The target is a PucR C-terminal helix-turn-helix domain-containing protein from Actinomycetes, possibly a single domain of it.

Target sequence: MSGIARSLARGPELLATLERYYAHDMHRRNTAAALNIHPRTLDYRLQRVRQLTDVDPGSARGVRILSAVVARASSGAWTT

Starting antibody Fv, with VH and VL each numbered sequentially: VH: EVKLEESGGGLVQPGGSMKLSCAASGFTSGERLIDWVRQSPEKGLEWVAEIYYGPGYEAIHYAESVKGRFTVSRDDSKSSVYLQMNSLRAEDTGIYYCSGEDDAYWGQGTLVTVSA VL: QVVLTQSPGIMSASPGEKVTITCSASSSVSYMYWFQQKPGTSPKLWIYSTSDLASGVPARFRGSGSGTSYSLTISRMEAEDAATYYCQQASIGSQTFGGGTKLEIK

Folding the sequences together gives this model.
Amino acid sequence: MSGIARSLARGPELLATLERYYAHDMHRRNTAAALNIHPRTLDYRLQRVRQLTDVDPGSARGVRILSAVVARASSGAWTT
Amino acid sequence: EVKLEESGGGLVQPGGSMKLSCAASGFTSGERLIDWVRQSPEKGLEWVAEIYYGPGYEAIHYAESVKGRFTVSRDDSKSSVYLQMNSLRAEDTGIYYCSGEDDAYWGQGTLVTVSA
Amino acid sequence: QVVLTQSPGIMSASPGEKVTITCSASSSVSYMYWFQQKPGTSPKLWIYSTSDLASGVPARFRGSGSGTSYSLTISRMEAEDAATYYCQQASIGSQTFGGGTKLEIK
Repeated sequence: MSGIARSLARGPELLATLERYYAHDMHRRNTAAALNIHPRTLDYRLQRVRQLTDVDPGSARGVRILSAVVARASSGAWTT
Repeated sequence: EVKLEESGGGLVQPGGSMKLSCAASGFTSGERLIDWVRQSPEKGLEWVAEIYYGPGYEAIHYAESVKGRFTVSRDDSKSSVYLQMNSLRAEDTGIYYCSGEDDAYWGQGTLVTVSA
Repeated sequence: QVVLTQSPGIMSASPGEKVTITCSASSSVSYMYWFQQKPGTSPKLWIYSTSDLASGVPARFRGSGSGTSYSLTISRMEAEDAATYYCQQASIGSQTFGGGTKLEIK
């Protein structure tokens, strides 16, 4: 959990991107609009998440793991 | 405002090589998504390659028609992206554009003519 | 590779007419982009993410669709709308354009 959070901090707004992605039920267009980015940029950010964490954000396992990481980031549980 | 300017086009014989430049300015973040797209009367608009990059990361993809012959590179100190084209064929003839921000911004294009 | 087929290839419309240009994909895509190009100029992003108008695009333009069927609609044709329109699908490492629709003013 903390290792995943540290990995996600290495990319541009990856935690915020995941939060919006799950808040929009993983809809690419709606998520991209909410982040004020183009859909293909969203696709690359999600690929970056996969590369950094070995977790696919669109998979069932990914939802379970990464939603928990996002929830803890929102509460400040691992701020340094 | 984002601005893109292509250069380096011209006349080349089949089997030859040419390097195109895309000077990019006005971006407000380190995250970049740049495409090379070409246009000809015969094929219309055709995607050639893309590069997505930022601090510590990079992903490059090529159209199947150019894979193995074309290479994308960048020089961050010059805010530039390059397209190295080798083993050129007549069907590579066209106007080459670079575009950025998921194709929201386009340069003026540079003409590449591959002719014997 | 996703093939995009635009219809019609060429059409004319009088001022004030409703114009519809279609783009069919050979397999399902998540969104569609549309570009406008006038002779001697670069393509311009016109509609992104299926239905969002790019900056400066008149409100008479509308994009719609899902899956394999997408369209660009002009509610009332104006002379300045005469151009070639291209649809585009894009995913990481896989982008294709439609063949274009040349829209002429009568």

All structures and binding outcomes here are computed predictions, not measurements.

Once VL Y33E/S49T is in the starting sequence, predicted affinity is higher. In CDR-L1, Y33 only grazes target H38 and P39, whereas E33 hydrogen-bonds to H38 and packs against it. In CDR-L2, T49 gives up the serine's backbone hydrogen bond to target R29 and rests on P39. A carboxylate plausibly suits the histidine, though this mutant cannot separate the two mutations. It becomes the running best.

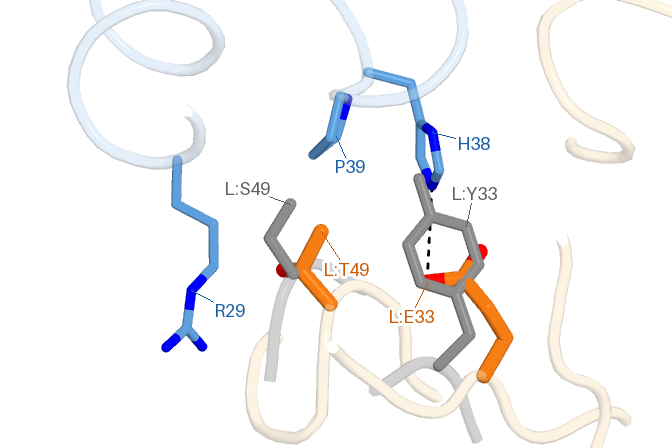
VL Y33E/S49T beside target R29, H38 and P39, with old side chains in gray, new ones in orange and target residues in blue. Each close-up shows one of several predicted models, with close polar atoms joined by dashes; the text follows the consensus of the predictions, so the two can differ.

The modelled interface for VH D35Q/Y57E is far worse than that of the running best. Beforehand, D35 in CDR-H1 forms a salt bridge with target R40, and Y57 in CDR-H2 lies against target R48. The mutant yields no reliable pose, so its contacts are unknown. Losing the charge, the ring or both could be responsible.

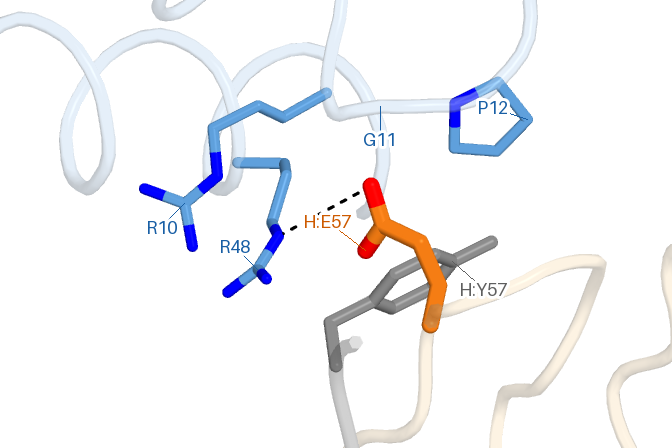
VH Y57E with target R10, G11, P12 and R48.

VL I92F, placed in the running best, shifts predicted binding favorably. This CDR-L3 position touches target D43, Y44 and Q47 before and after, so the larger, flat ring probably fills the same site better. Elsewhere, VH D103 gains a salt bridge to target R40, VL A90 packs against that arginine, and VH A59 meets target Y44. The mutation is carried forward.

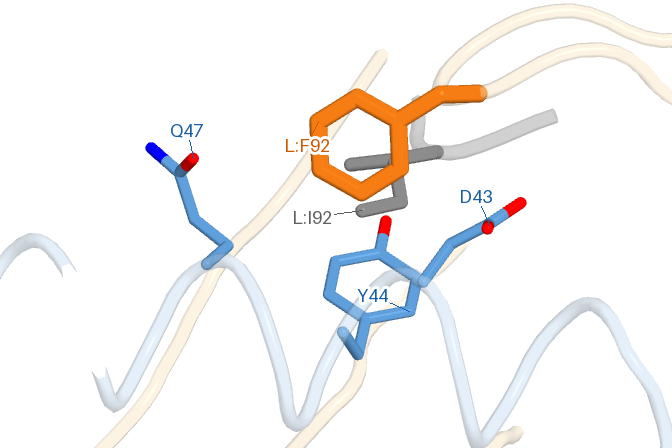
VL I92F with target D43, Y44 and Q47.

VH Y52F with VL F92P is predicted to underperform the running best by a wide margin. In CDR-H2, F52 stays on target Y44 but trades R48 for T41. P92 keeps the phenylalanine's three neighbors, though proline offers less surface and constrains the loop. VH A59 also loses target Y44, and VL S30 its hydrogen bond to target R28. Either mutation could contribute.

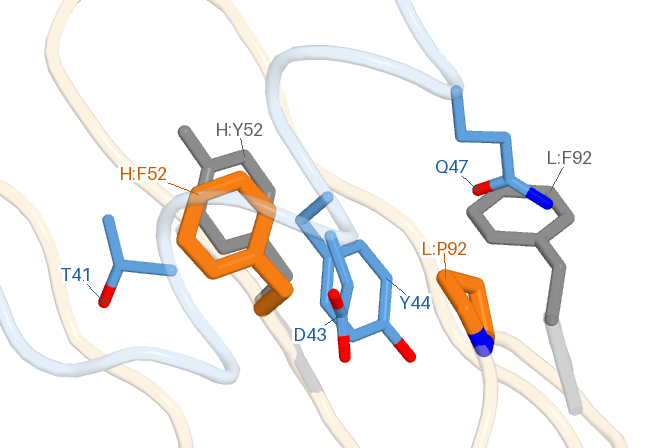
VH Y52F and VL F92P with target T41, D43, Y44 and Q47, the old binder overlaid on the new pose.

With VH D35P, predicted binding comes out weaker than for the running best. The salt bridge to target R40 disappears, and proline makes no lasting contact in its place. VH D102 also loses a hydrogen bond to target T41. The missing charge is a likely cause, although proline may disturb the backbone as well.

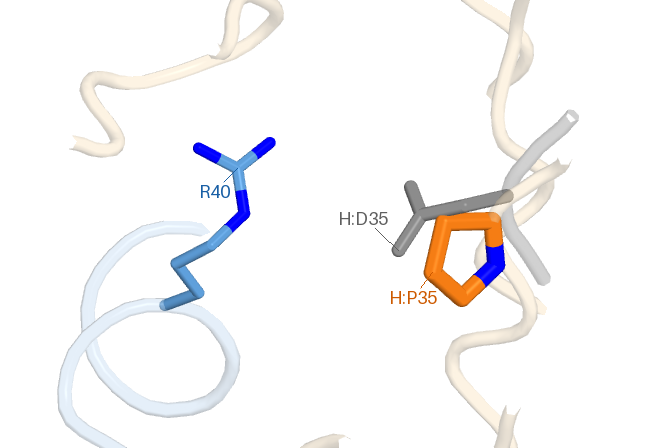
VH D35P with target R40.

VH E50N with VL T49E appears highly detrimental to modelled binding. In CDR-H2, N50 retains a hydrogen bond to target Y44 but loses the packing there and the salt bridge to R40. Framework residue VH H61 loses its own hydrogen bond to Y44. VL E49 stays on target P39 and pairs with R28, while VL D52 pairs with target R29. These new salt bridges seem a poor exchange for the contacts around R40 and Y44.

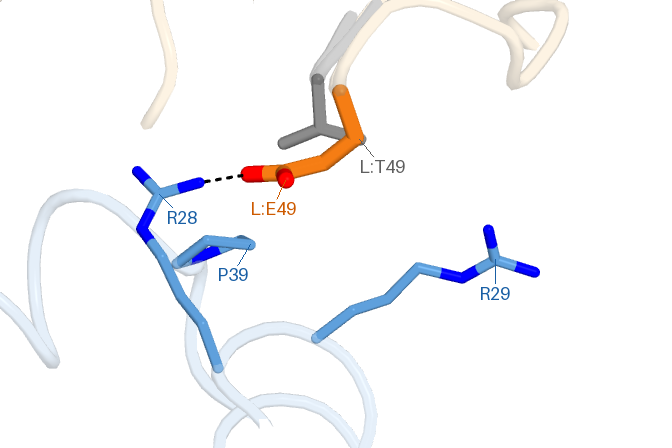
VL T49E with target R28, R29 and P39, the old binder overlaid on the new pose.

Once VH L33D and VL F92Y are in the sequence, expected affinity is much lower. L33 in CDR-H1 ordinarily packs against target R40 and Y44, and F92 against D43, Y44 and Q47. The mutant has no dependable pose to inspect. Both mutations add polarity to nonpolar contacts around Y44, which may be costly, but neither can be blamed individually.

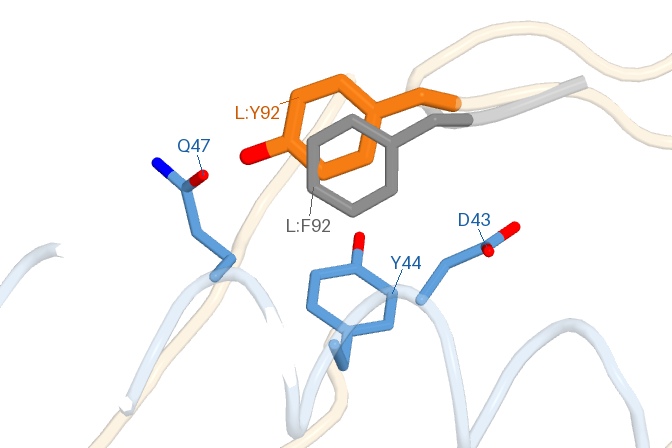
VL F92Y with target D43, Y44 and Q47, the mutant overlaid on the earlier design's pose.

The predicted interface for VH D103I with VL E33N is worse than that of the running best. In CDR-H3, isoleucine only brushes target R40, where aspartate forms a salt bridge. N33 loses the glutamate's hold on target H38. Neighbors step in, VH D102 pairing with R40 and VL Y48 hydrogen-bonding to H38, but apparently cannot make up for the two missing carboxylates.

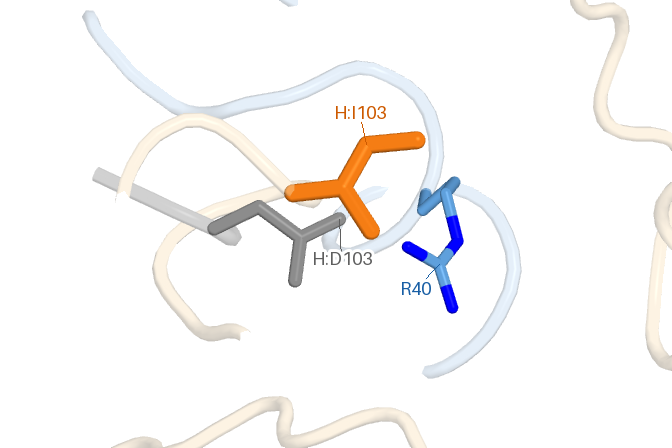
VH D103I with target R40.

VL E33Y, which restores the starting residue, shifts predicted binding sharply for the worse. Tyrosine packs against target H38 but makes no hydrogen bond to it, and VL Y31 loses its contact with that histidine. This single mutation isolates the value of E33. Since asparagine also fails to make the bond, the site seems to call for glutamate's reach and charge.

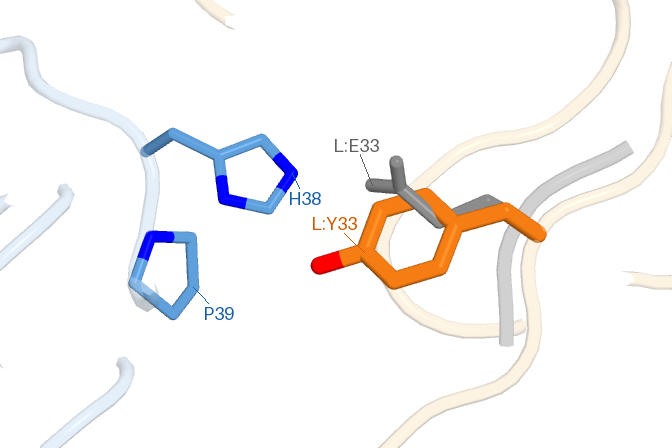
VL E33Y with target H38 and P39.

VL S30N/T50L is predicted to underperform the running best. In CDR-L1, S30 hydrogen-bonds to target R28, whereas N30 only skims R28 and R29. In CDR-L2, leucine turns the threonine's glancing contact with R29 into real packing, and VL A90 gains a backbone hydrogen bond to R28. VH D102 loses its bond to target T41. With gains and losses mixed, the contacts offer no clear explanation.

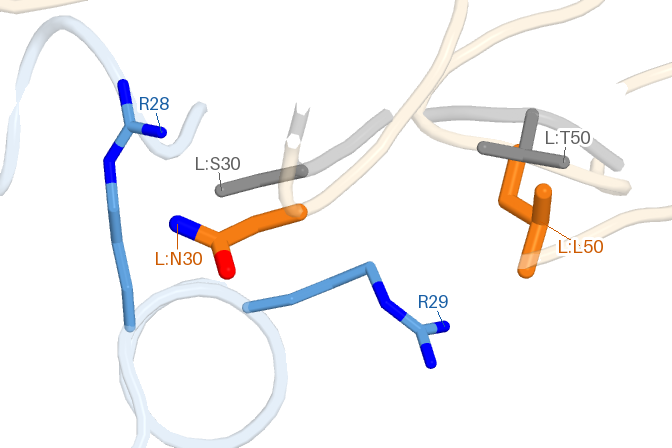
VL S30N/T50L with target R28 and R29.

With VH Y52F alone, computed binding comes out weaker than for the running best. The ring again keeps target Y44 and trades R48 for T41, while VH D102 loses its hydrogen bond to T41. The tyrosine hydroxyl may help position the ring, though it shows no hydrogen bond to the target. The drop is smaller than with VL F92P included, suggesting that the proline carries a cost of its own.

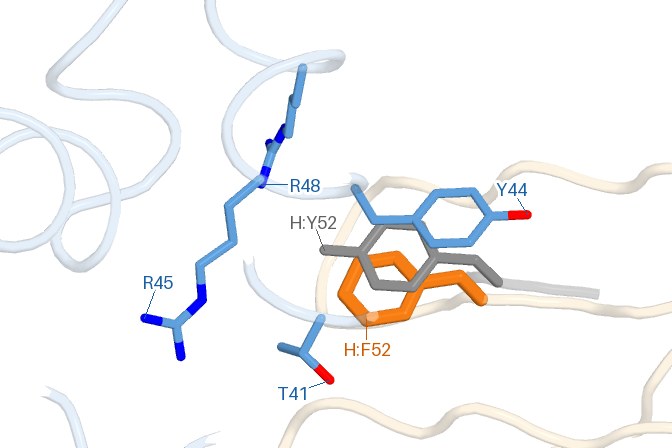
VH Y52F with target T41, Y44, R45 and R48.

VL T49N appears detrimental to predicted binding. Asparagine keeps the contact with target P39 and adds packing and hydrogen bonds to R29, including a backbone bond. The contacts do not explain the decline, but they show that engaging R29 more closely is no guarantee of improvement.

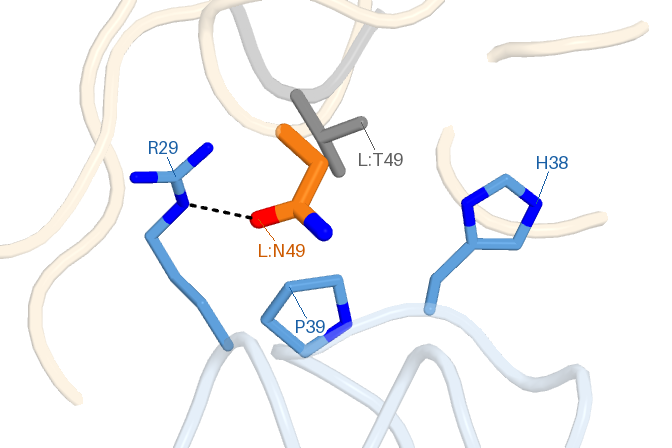
VL T49N with target R29, H38 and P39.

Once VH E31W/A59I is in the sequence, predicted affinity is lower. E31 in CDR-H1 forms a salt bridge with target R45, although it lies near the like-charged target E13. Tryptophan removes both interactions and packs against G11, P12 and R48. In CDR-H2, I59 contacts target Y44 as alanine does. The salt bridge may be worth more than the new packing, or isoleucine may crowd Y44.

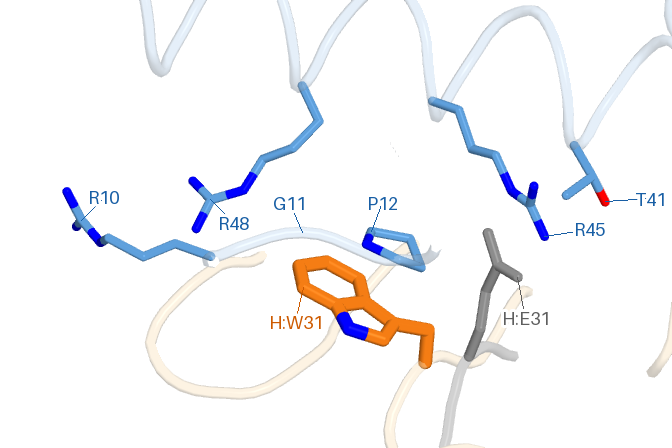
VH E31W with target R10, G11, P12, T41, R45 and R48.

The modelled interface for VL Y31R is far worse than that of the running best. The CDR-L1 tyrosine lies against target H38 and P39. Arginine abandons both, forming a salt bridge with target D43 while approaching the positive R28. VL S30 and E33 lose their hydrogen bonds to R28 and H38, and VH D102 moves from target T41 to R40. Lost ring packing and charge repulsion probably combine to unsettle this region.

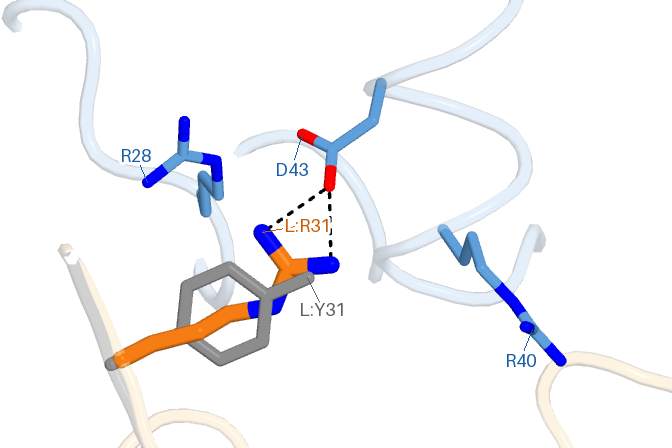
VL Y31R with target R28, R40 and D43, the old binder overlaid on the new pose.

VH G54Y with VL S51E shifts predicted binding favorably. In CDR-H2, where glycine has no lasting contact, tyrosine packs against target G11 and P12 and hydrogen-bonds to R48. Nearby, VH Y57 gains packing and a hydrogen bond with target Q51, and VH E31 meets P12 and is no longer close to E13. Position 51 of VL, in CDR-L2, makes no persistent contact before or after. The contacts point to Y54, but the added negative charge could also help against this arginine-rich surface. Both mutations are kept.

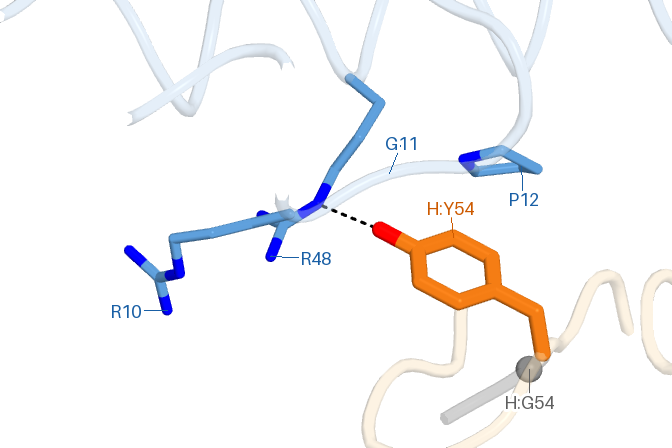
VH G54Y with target R10, G11, P12 and R48.

The best design overall combines VH G54Y with VL Y33E/S49T/S51E/I92F. It is predicted to bind far better than the starting design, with a confidently modelled interface.

Final sequences: VH: EVKLEESGGGLVQPGGSMKLSCAASGFTSGERLIDWVRQSPEKGLEWVAEIYYYPGYEAIHYAESVKGRFTVSRDDSKSSVYLQMNSLRAEDTGIYYCSGEDDAYWGQGTLVTVSA VL: QVVLTQSPGIMSASPGEKVTITCSASSSVSYMEWFQQKPGTSPKLWIYTTEDLASGVPARFRGSGSGTSYSLTISRMEAEDAATYYCQQASFGSQTFGGGTKLEIK

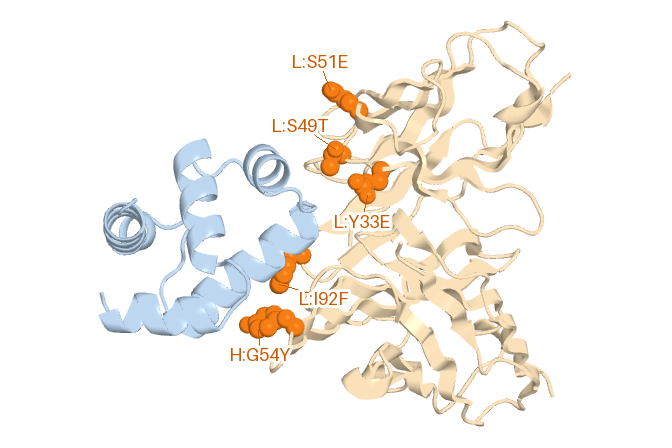
The final complex, with the target in pale blue, the binder in pale orange and side chains that differ from the start as orange spheres.

The predictions favor a binder centered on target R40 and Y44. R40 wants carboxylates, supplied by VH D35, E50 and D103. Y44 wants close packing from VH L33, Y52 and A59 and VL F92, with hydrogen bonds from VH E50 and H61. On one flank, target H38 and P39 suit a glutamate at VL 33, an aromatic ring at VL 31 and threonine over asparagine at VL 49. On the other, VH E31 pairs with target R45, while tyrosines at VH 54 and 57 cover target G11, P12, R48 and Q51.

The same predictions argue against removing the acids around R40 and H38, placing a positive charge at VL 31, or dropping the hydroxyl of VH Y52. Proline at VH 35 or VL 92 and added polarity in the packing around Y44 also look unfavorable, though only the first is tested alone. Extra contacts with target R28 and R29 are a poor guide, since several mutants gain them and still have weaker predicted binding.